# Reading a nanobody interface with an ABM domain protein

Our starting design is a 120-residue nanobody modelled against a helical stretch and a neighbouring strand of an ABM domain-containing protein.

Target: MTVPVVAIFVSKPGKEETLEQLFRGVIEKTHAEEGCIIYQLNRDSENPRRFVWTEEWESRDLLQKHLQSAHIIHLFSELPKYIETSDVMVLDKLAGGQAK

Starting design: QVQLVESGGGMVQPGGSLRLSCAASGFKDDPYFMSWVRRAPGKGPEWVSVISSSGDVTSYADSVEGRFTISRDNAKNTLYLQMNSLKPEDTALYYCARSSRYLFFQFAYWGQGTQVTVSS

Predicted starting complex, target first:
Amino acid sequence: MTVPVVAIFVSKPGKEETLEQLFRGVIEKTHAEEGCIIYQLNRDSENPRRFVWTEEWESRDLLQKHLQSAHIIHLFSELPKYIETSDVMVLDKLAGGQAK
Amino acid sequence: QVQLVESGGGMVQPGGSLRLSCAASGFKDDPYFMSWVRRAPGKGPEWVSVISSSGDVTSYADSVEGRFTISRDNAKNTLYLQMNSLKPEDTALYYCARSSRYLFFQFAYWGQGTQVTVSS
């Protein structure tokens, strides 16, 4: 069963653009990882400082491998300079999915 | 229960070296990050270095890169920090810390710290 993830990061005031560029820097490498199904960076349309990752991974083991990767460890070592808050939710699917 | 005990601190002259150790016990088989964090006199905590659960991936604060090396021996449940070319600004209480599962800069467990003093 695949694993949905929501990760929410609120930037410090004035750090929105820098944080976005850091986040963009990991997308291509993450898409190349085994088990990456969805890796999408979003921004709250009413709060330019709130970034939301919507992700889907083939398994929890492959999600953990992603979190242990060089590009994610580097990103996370930089994040405290630019974020005010963070929350990562690893989810269990209940209902829904693709339309049609 | 999880327990972290640092050792290897002491007094050293500028340019000297020290090796810190952190003995860990009570860990489950979950993948986890380990970090070194330091607190200089009158300052808040400063992250120093992190190492992945397997030991294959490391990262360092700019202030210590090239001088400090983090490593771990998972068979001995021990974390190390090799500190070379020490400077007076490296004077601090050094802690080892285990991170939460998903955000390595959130620390779930801390040791009591070992003092490093660099002075002439």

Every structure and binding outcome here comes from computational prediction, not measurement. Residues are numbered sequentially along each chain, without an antibody numbering scheme.

In the binder's CDR1 and CDR2 loops, Pro31, Phe33 and Val57 rest along the target between Gln64 and Ile73, while Ser53 and Ser59 hydrogen-bond to target Gln68 and Ser77. In CDR3, Tyr102, Leu103, Phe104 and Phe105 cover a largely hydrophobic patch including target Ile73, Phe76 and Val88.

Each design makes substitutions in the parent sequence, the best binder so far, and is compared with it.

## Design 1

If serine 99 to phenylalanine is the only difference from the parent sequence, does binding remain the same?

Result: No, predicted binding decreases. Binder Ser99 has no steady target contact, and the variant cannot be placed reliably, so contacts offer no explanation.

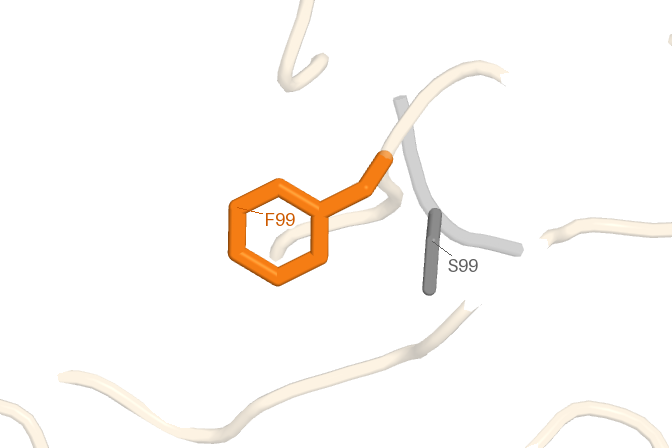
Serine 99 to phenylalanine, old side chain gray and new orange, with no target residue (blue in close-ups) near enough to draw. In every panel, a dashed line is a polar contact in that particular model; only those that persist from model to model count as bonds in the text.

## Design 2

Would phenylalanine 104 to tyrosine hurt the binder's grip?

Result: Yes, it weakens predicted binding. Both rings touch target Ile73, Phe76 and Ser77, and tyrosine adds hydrogen bonds to their backbone. Those bonds may not repay the cost of taking a hydroxyl out of water.

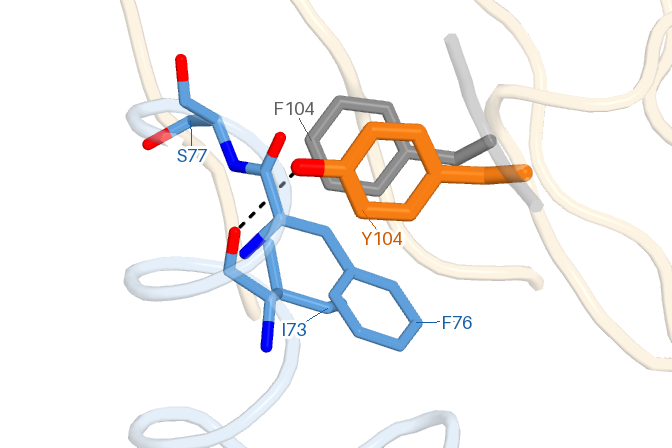
Phenylalanine 104 to tyrosine, with target Ile73, Phe76 and Ser77.

## Design 3

What affinity change is expected from valine 50 to isoleucine with serine 59 to leucine?

Result: A predicted decrease. Binder Val50 grazes target Ile73, and Ser59 makes a hydrogen bond to target Ser77 that leucine's side chain cannot. No reliable pose emerges, and neither substitution can be blamed alone.

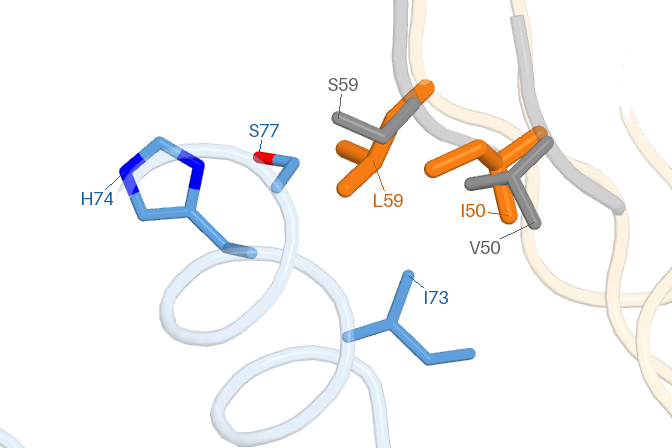
Valine 50 to isoleucine and serine 59 to leucine, with target Ile73, His74 and Ser77.

## Design 4

Can you tell me what valine 57 to serine does to affinity?

Result: It lowers predicted affinity. Valine rests against target Ala70 and Ile73, whereas serine only brushes them and Gln68, suggesting that nonpolar contact matters here.

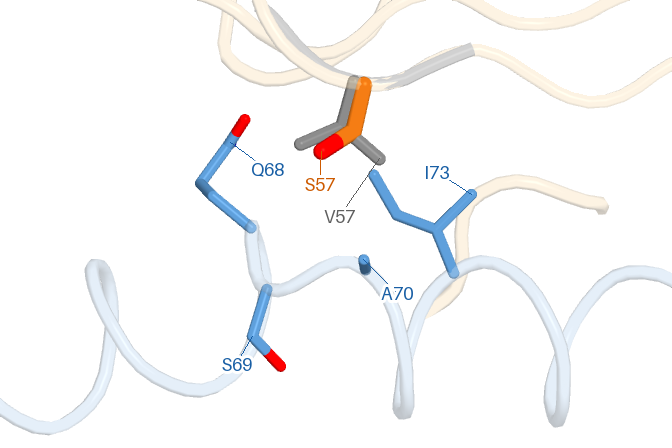
Valine 57 to serine, with target Gln68, Ser69, Ala70 and Ile73.

## Design 5

Does phenylalanine 33 to isoleucine make the association less stable?

Result: No, the modelled association becomes more stable, and Ile33 joins the parent sequence. Isoleucine keeps contact with target Gln68 but gives up Ile73. Binder Pro31 and Tyr102 also lose target Gln64 and Val88, respectively, so contacts alone do not explain the gain.

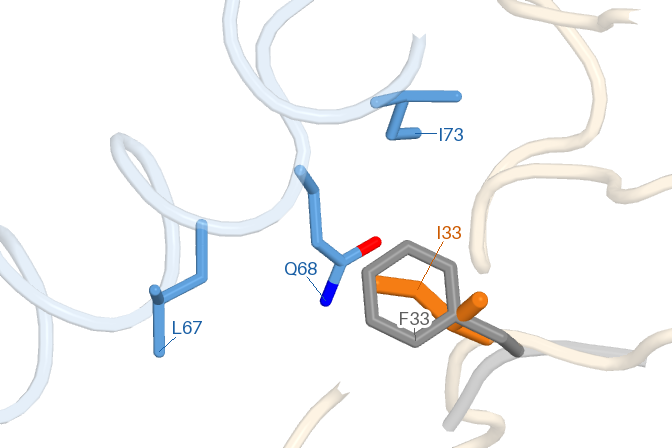
Phenylalanine 33 to isoleucine, with target Leu67, Gln68 and Ile73.

## Design 6

If serine 53 to alanine and phenylalanine 105 to leucine are the only differences, does binding remain the same?

Result: No, predicted binding increases, and both are carried forward. Binder Ala53 loses the side-chain hydrogen bond to target Gln68 but keeps the backbone one. Binder Leu105 still touches target Phe76 and Leu79 and trades Ser86 for Pro80, while binder Leu103 picks up Ser86. Leucine may fit this hydrophobic surface better, but the credit cannot be divided.

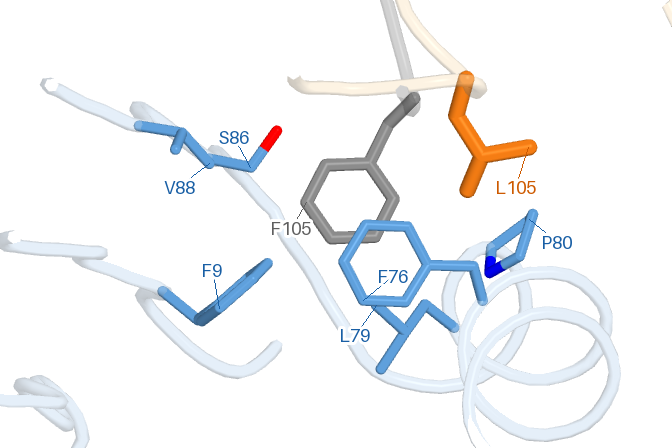
Phenylalanine 105 to leucine, with target Phe9, Phe76, Leu79, Pro80, Ser86 and Val88.

## Design 7

Would serine 99 to phenylalanine hurt the grip of this new parent sequence?

Result: Yes, predicted binding weakens greatly. Neither residue steadily touches the target, yet contacts rearrange: some form, while binder Ser59 loses its hydrogen bond to target Ser77, and binder Asp62 its salt bridge to target Lys81. The bulky ring may act indirectly by reshaping CDR3.

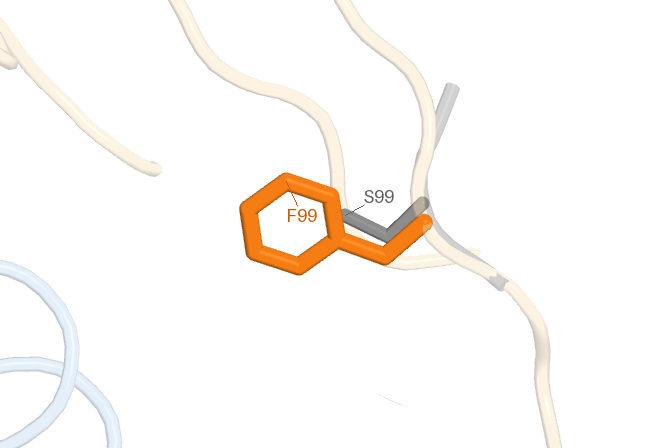
Serine 99 to phenylalanine, with no target residue near enough to draw.

## Design 8

What affinity change is expected from arginine 101 to threonine?

Result: None to speak of in the prediction, and the parent sequence stays. This CDR3 position stops packing against target Gln64 but keeps its backbone hydrogen bond there, which may explain the tolerance.

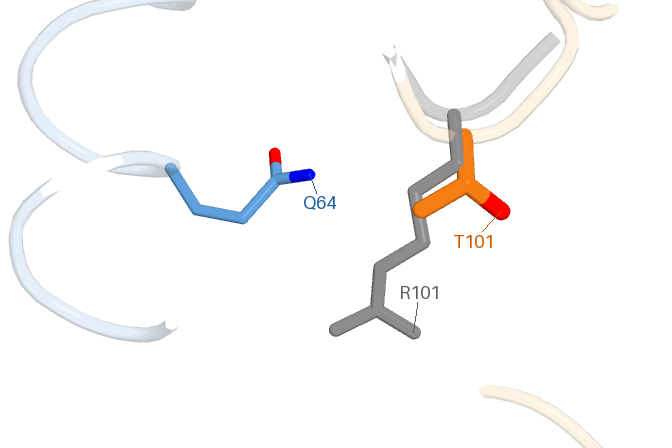
Arginine 101 to threonine, with target Gln64.

## Design 9

What does alanine 53 to glycine do to affinity?

Result: It leaves predicted affinity about the same, and Ala53 stays. The backbone hydrogen bond to target Gln68 survives, so the methyl group appears dispensable.

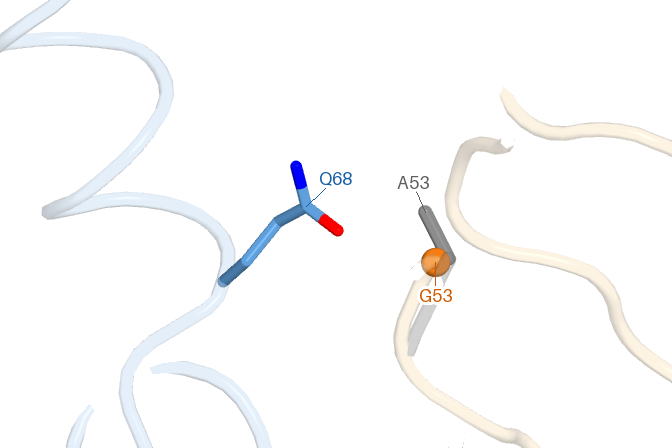
Alanine 53 to glycine, with target Gln68.

## Design 10

Does isoleucine 33 to phenylalanine make the association less stable?

Result: Yes, predicted stability falls. The ring reaches target Leu67 and Ile73 as well as Gln68, but binder Tyr32 loses its hydrogen bond and packing with target Gln64. The smaller isoleucine may let its neighbour settle better.

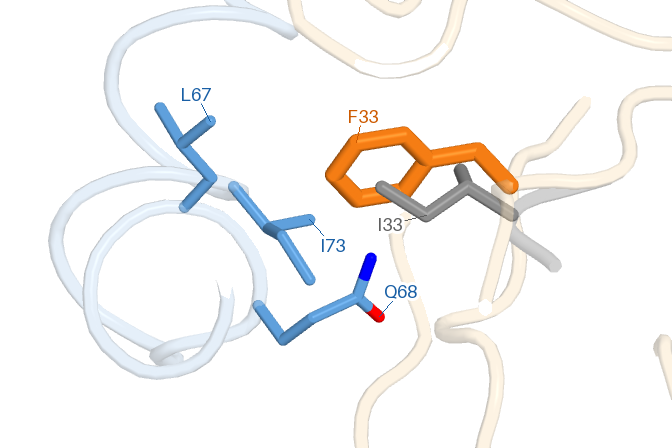
Isoleucine 33 to phenylalanine, with target Leu67, Gln68 and Ile73.

## Design 11

With isoleucine 33 to glycine and valine 57 to leucine as the only differences, does binding remain the same?

Result: No, predicted binding drops sharply. Binder Ile33 touches target Gln68, and Val57 touches target Ala70 and Ile73, but the variant has no dependable pose to compare. Lost packing, crowding or both could be responsible.

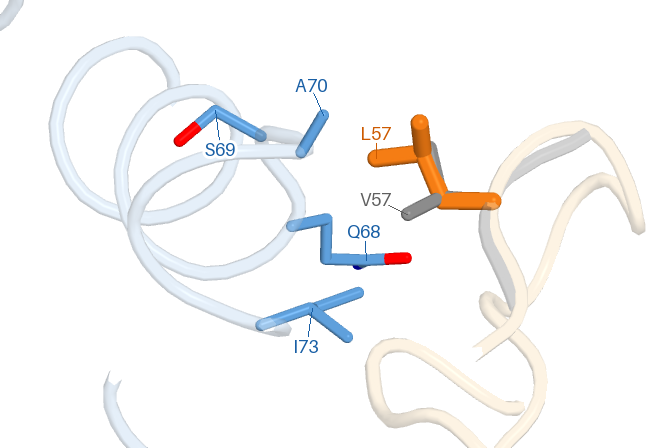
Valine 57 to leucine, laid onto the parent's pose, with target Gln68, Ser69, Ala70 and Ile73.

## Design 12

Would serine 52 to glutamine hurt the binder's grip?

Result: Yes, the modelled grip is much weaker. Serine only skims target Gln68 and Ile73, while glutamine hydrogen-bonds to the former's backbone and leans on the latter. However, binder Tyr32 and Arg101 both lose hydrogen bonds to target Gln64, suggesting that the longer side chain unseats other loops.

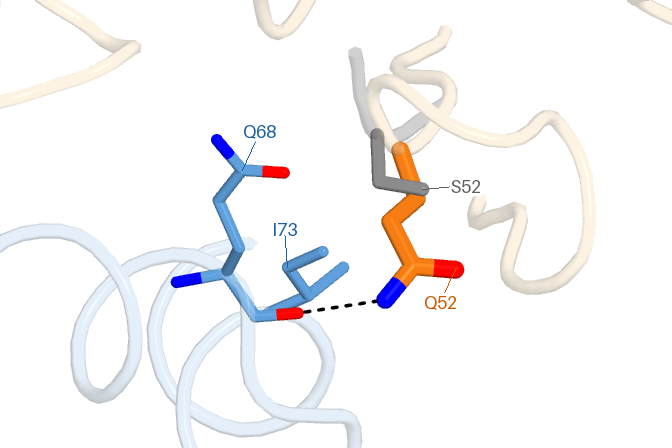
Serine 52 to glutamine, with target Gln68 and Ile73.

## Design 13

What affinity change is expected from phenylalanine 104 to isoleucine?

Result: A predicted increase, and Ile104 enters the parent sequence. Both side chains touch target Ile73 and Phe76. Nearby, binder Tyr102 regains target Val88, while binder Leu103 loses target Phe76. A more compact hydrophobic residue may help CDR3 sit against the strand.

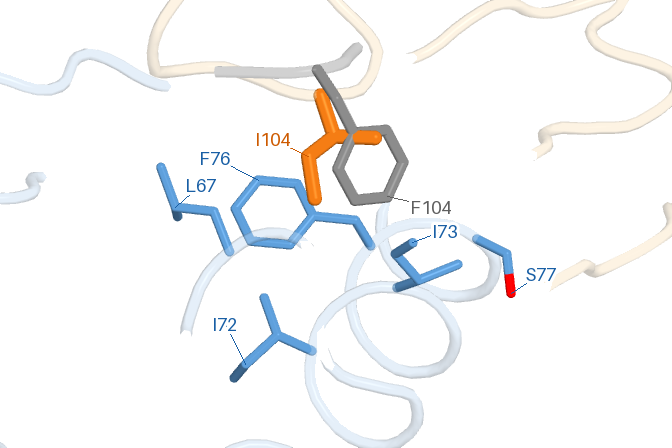
Phenylalanine 104 to isoleucine, with target Leu67, Ile72, Ile73, Phe76 and Ser77.

## Design 14

Can you tell me what serine 52 to methionine with alanine 53 to threonine does to affinity?

Result: It greatly lowers predicted affinity. The binder shifts, and Met52 presses against target Ile73, Phe76 and Ser77, replacing serine's glancing contact. Binder Thr53 loses the backbone bond to target Gln68. Added CDR2 bulk is a plausible cause, though neither substitution is isolated.

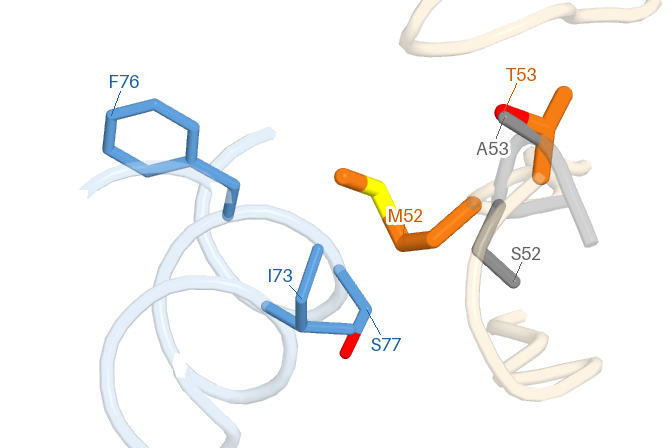
Serine 52 to methionine and alanine 53 to threonine, the old binder laid onto the new pose, with target Ile73, Phe76 and Ser77.

## Design 15

Does isoleucine 104 to serine make the association less stable?

Result: Yes, it is predicted to be far less stable. Serine touches target Leu67 instead of Ile73 and Phe76, and binder Tyr102 and Leu103 lose target Val88. A small polar residue probably cannot anchor this hydrophobic patch.

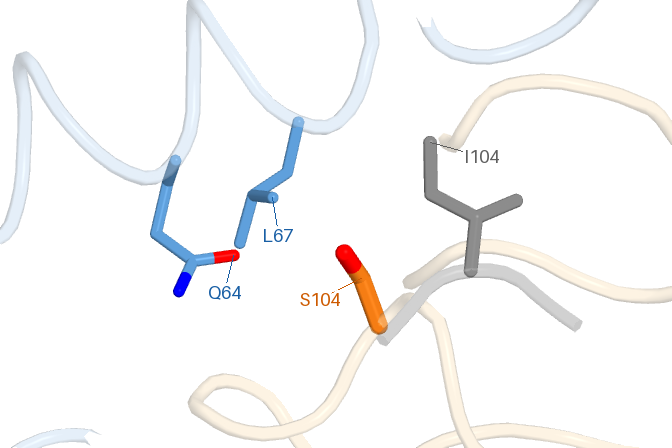
Isoleucine 104 to serine, the old binder laid onto the new pose, with target Gln64 and Leu67.

## Design 16

If isoleucine 104 to arginine is the only difference, does binding remain the same?

Result: No, predicted binding falls steeply. Arginine leaves target Ile73 and Phe76 for a salt bridge with Asp87. The pose changes, and hydrogen bonds to target Gln64 and His74 disappear. Charge seems poorly suited to the original nonpolar site.

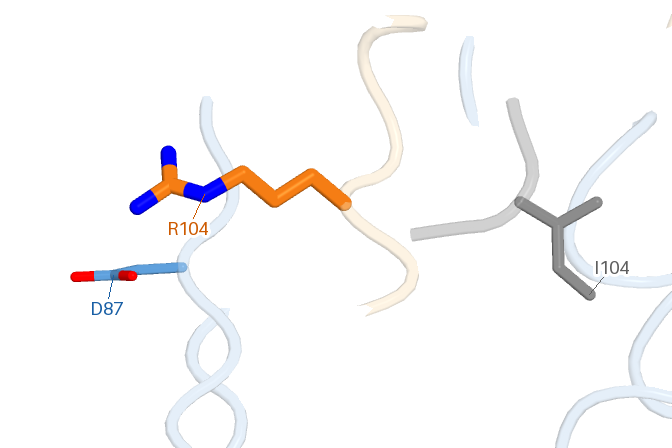
Isoleucine 104 to arginine, the old binder laid onto the new pose, with target Asp87.

## Design 17

Would tyrosine 32 to tryptophan with tyrosine 102 to arginine hurt the grip?

Result: Yes, predicted binding is far weaker. Binder Trp32 spreads over target Gln64, Leu67 and Gln68 but lacks tyrosine's hydrogen bond to Gln64. Binder Arg102 gives up a hydrogen bond to target Arg60 and packing against Leu63, Val88 and Val90, gaining contact with Asp87 and a backbone bond with Val88. Either exchange could be costly.

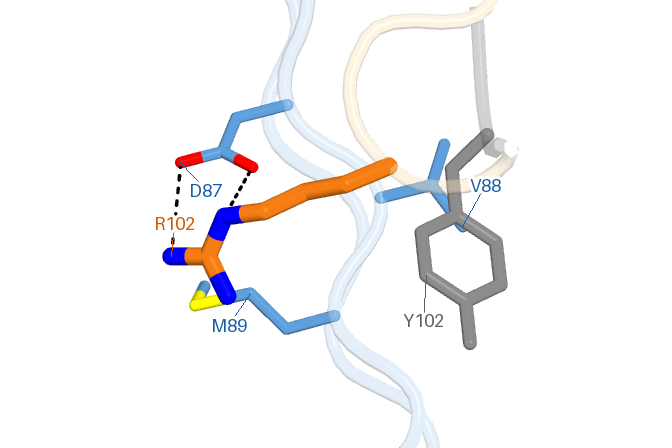
Tyrosine 102 to arginine, the old binder laid onto the new pose, with target Asp87, Val88 and Met89.

## Design 18

What affinity change is expected from tyrosine 32 to threonine with threonine 58 to glutamine?

Result: A large predicted decrease. Neither new residue steadily contacts the target. Binder Tyr32's hold on target Gln64 and Thr58's backbone bond to target His74 both vanish, and either loss may matter.

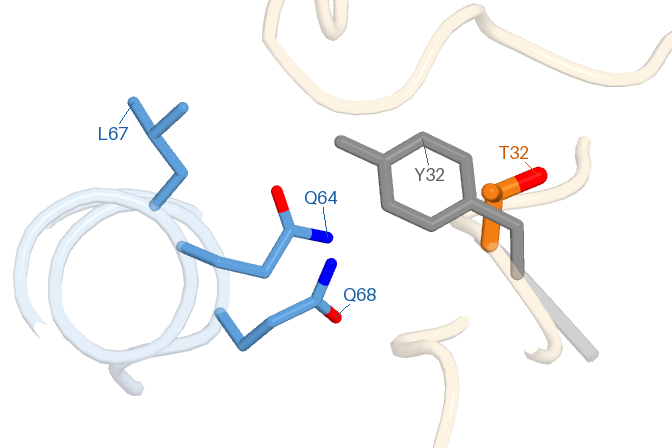
Tyrosine 32 to threonine, with target Gln64, Leu67 and Gln68.

## What does this target want?

Design 13 is the best overall, predicted to bind far better than the start. It carries phenylalanine 33 to isoleucine, serine 53 to alanine, phenylalanine 104 to isoleucine and phenylalanine 105 to leucine.

Final design: QVQLVESGGGMVQPGGSLRLSCAASGFKDDPYIMSWVRRAPGKGPEWVSVISASGDVTSYADSVEGRFTISRDNAKNTLYLQMNSLKPEDTALYYCARSSRYLILQFAYWGQGTQVTVSS

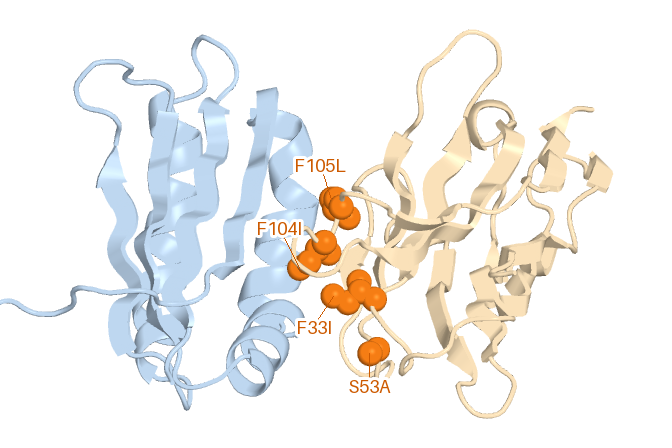
The final complex, target pale blue and binder pale orange, with side chains that differ from the start as orange spheres.

The predictions favor a hydrophobic CDR3 centre: binder Ile104 against target Ile73 and Phe76, Leu105 beside it, and Tyr102 and Leu103 on the strand around target Val88. Binder position 104 gives the clearest evidence, preferring isoleucine to aromatic, small polar or charged alternatives. Branched nonpolar residues also suit binder positions 33 and 57.

Around that centre, the favored design keeps hydrogen bonds from binder Tyr32, Ser59 and Tyr102 to target Gln64, Ser77 and Arg60, respectively, and a salt bridge from binder Asp62 to target Lys81, though none is tested in isolation. Binder positions 53, 58 and 101 make backbone hydrogen bonds, with glycine tolerated at 53 and threonine at 101.

Finally, the predictions favor keeping serine at binder positions 52 and 99, and avoiding bulk or new polar contacts that come at the expense of the surrounding interface.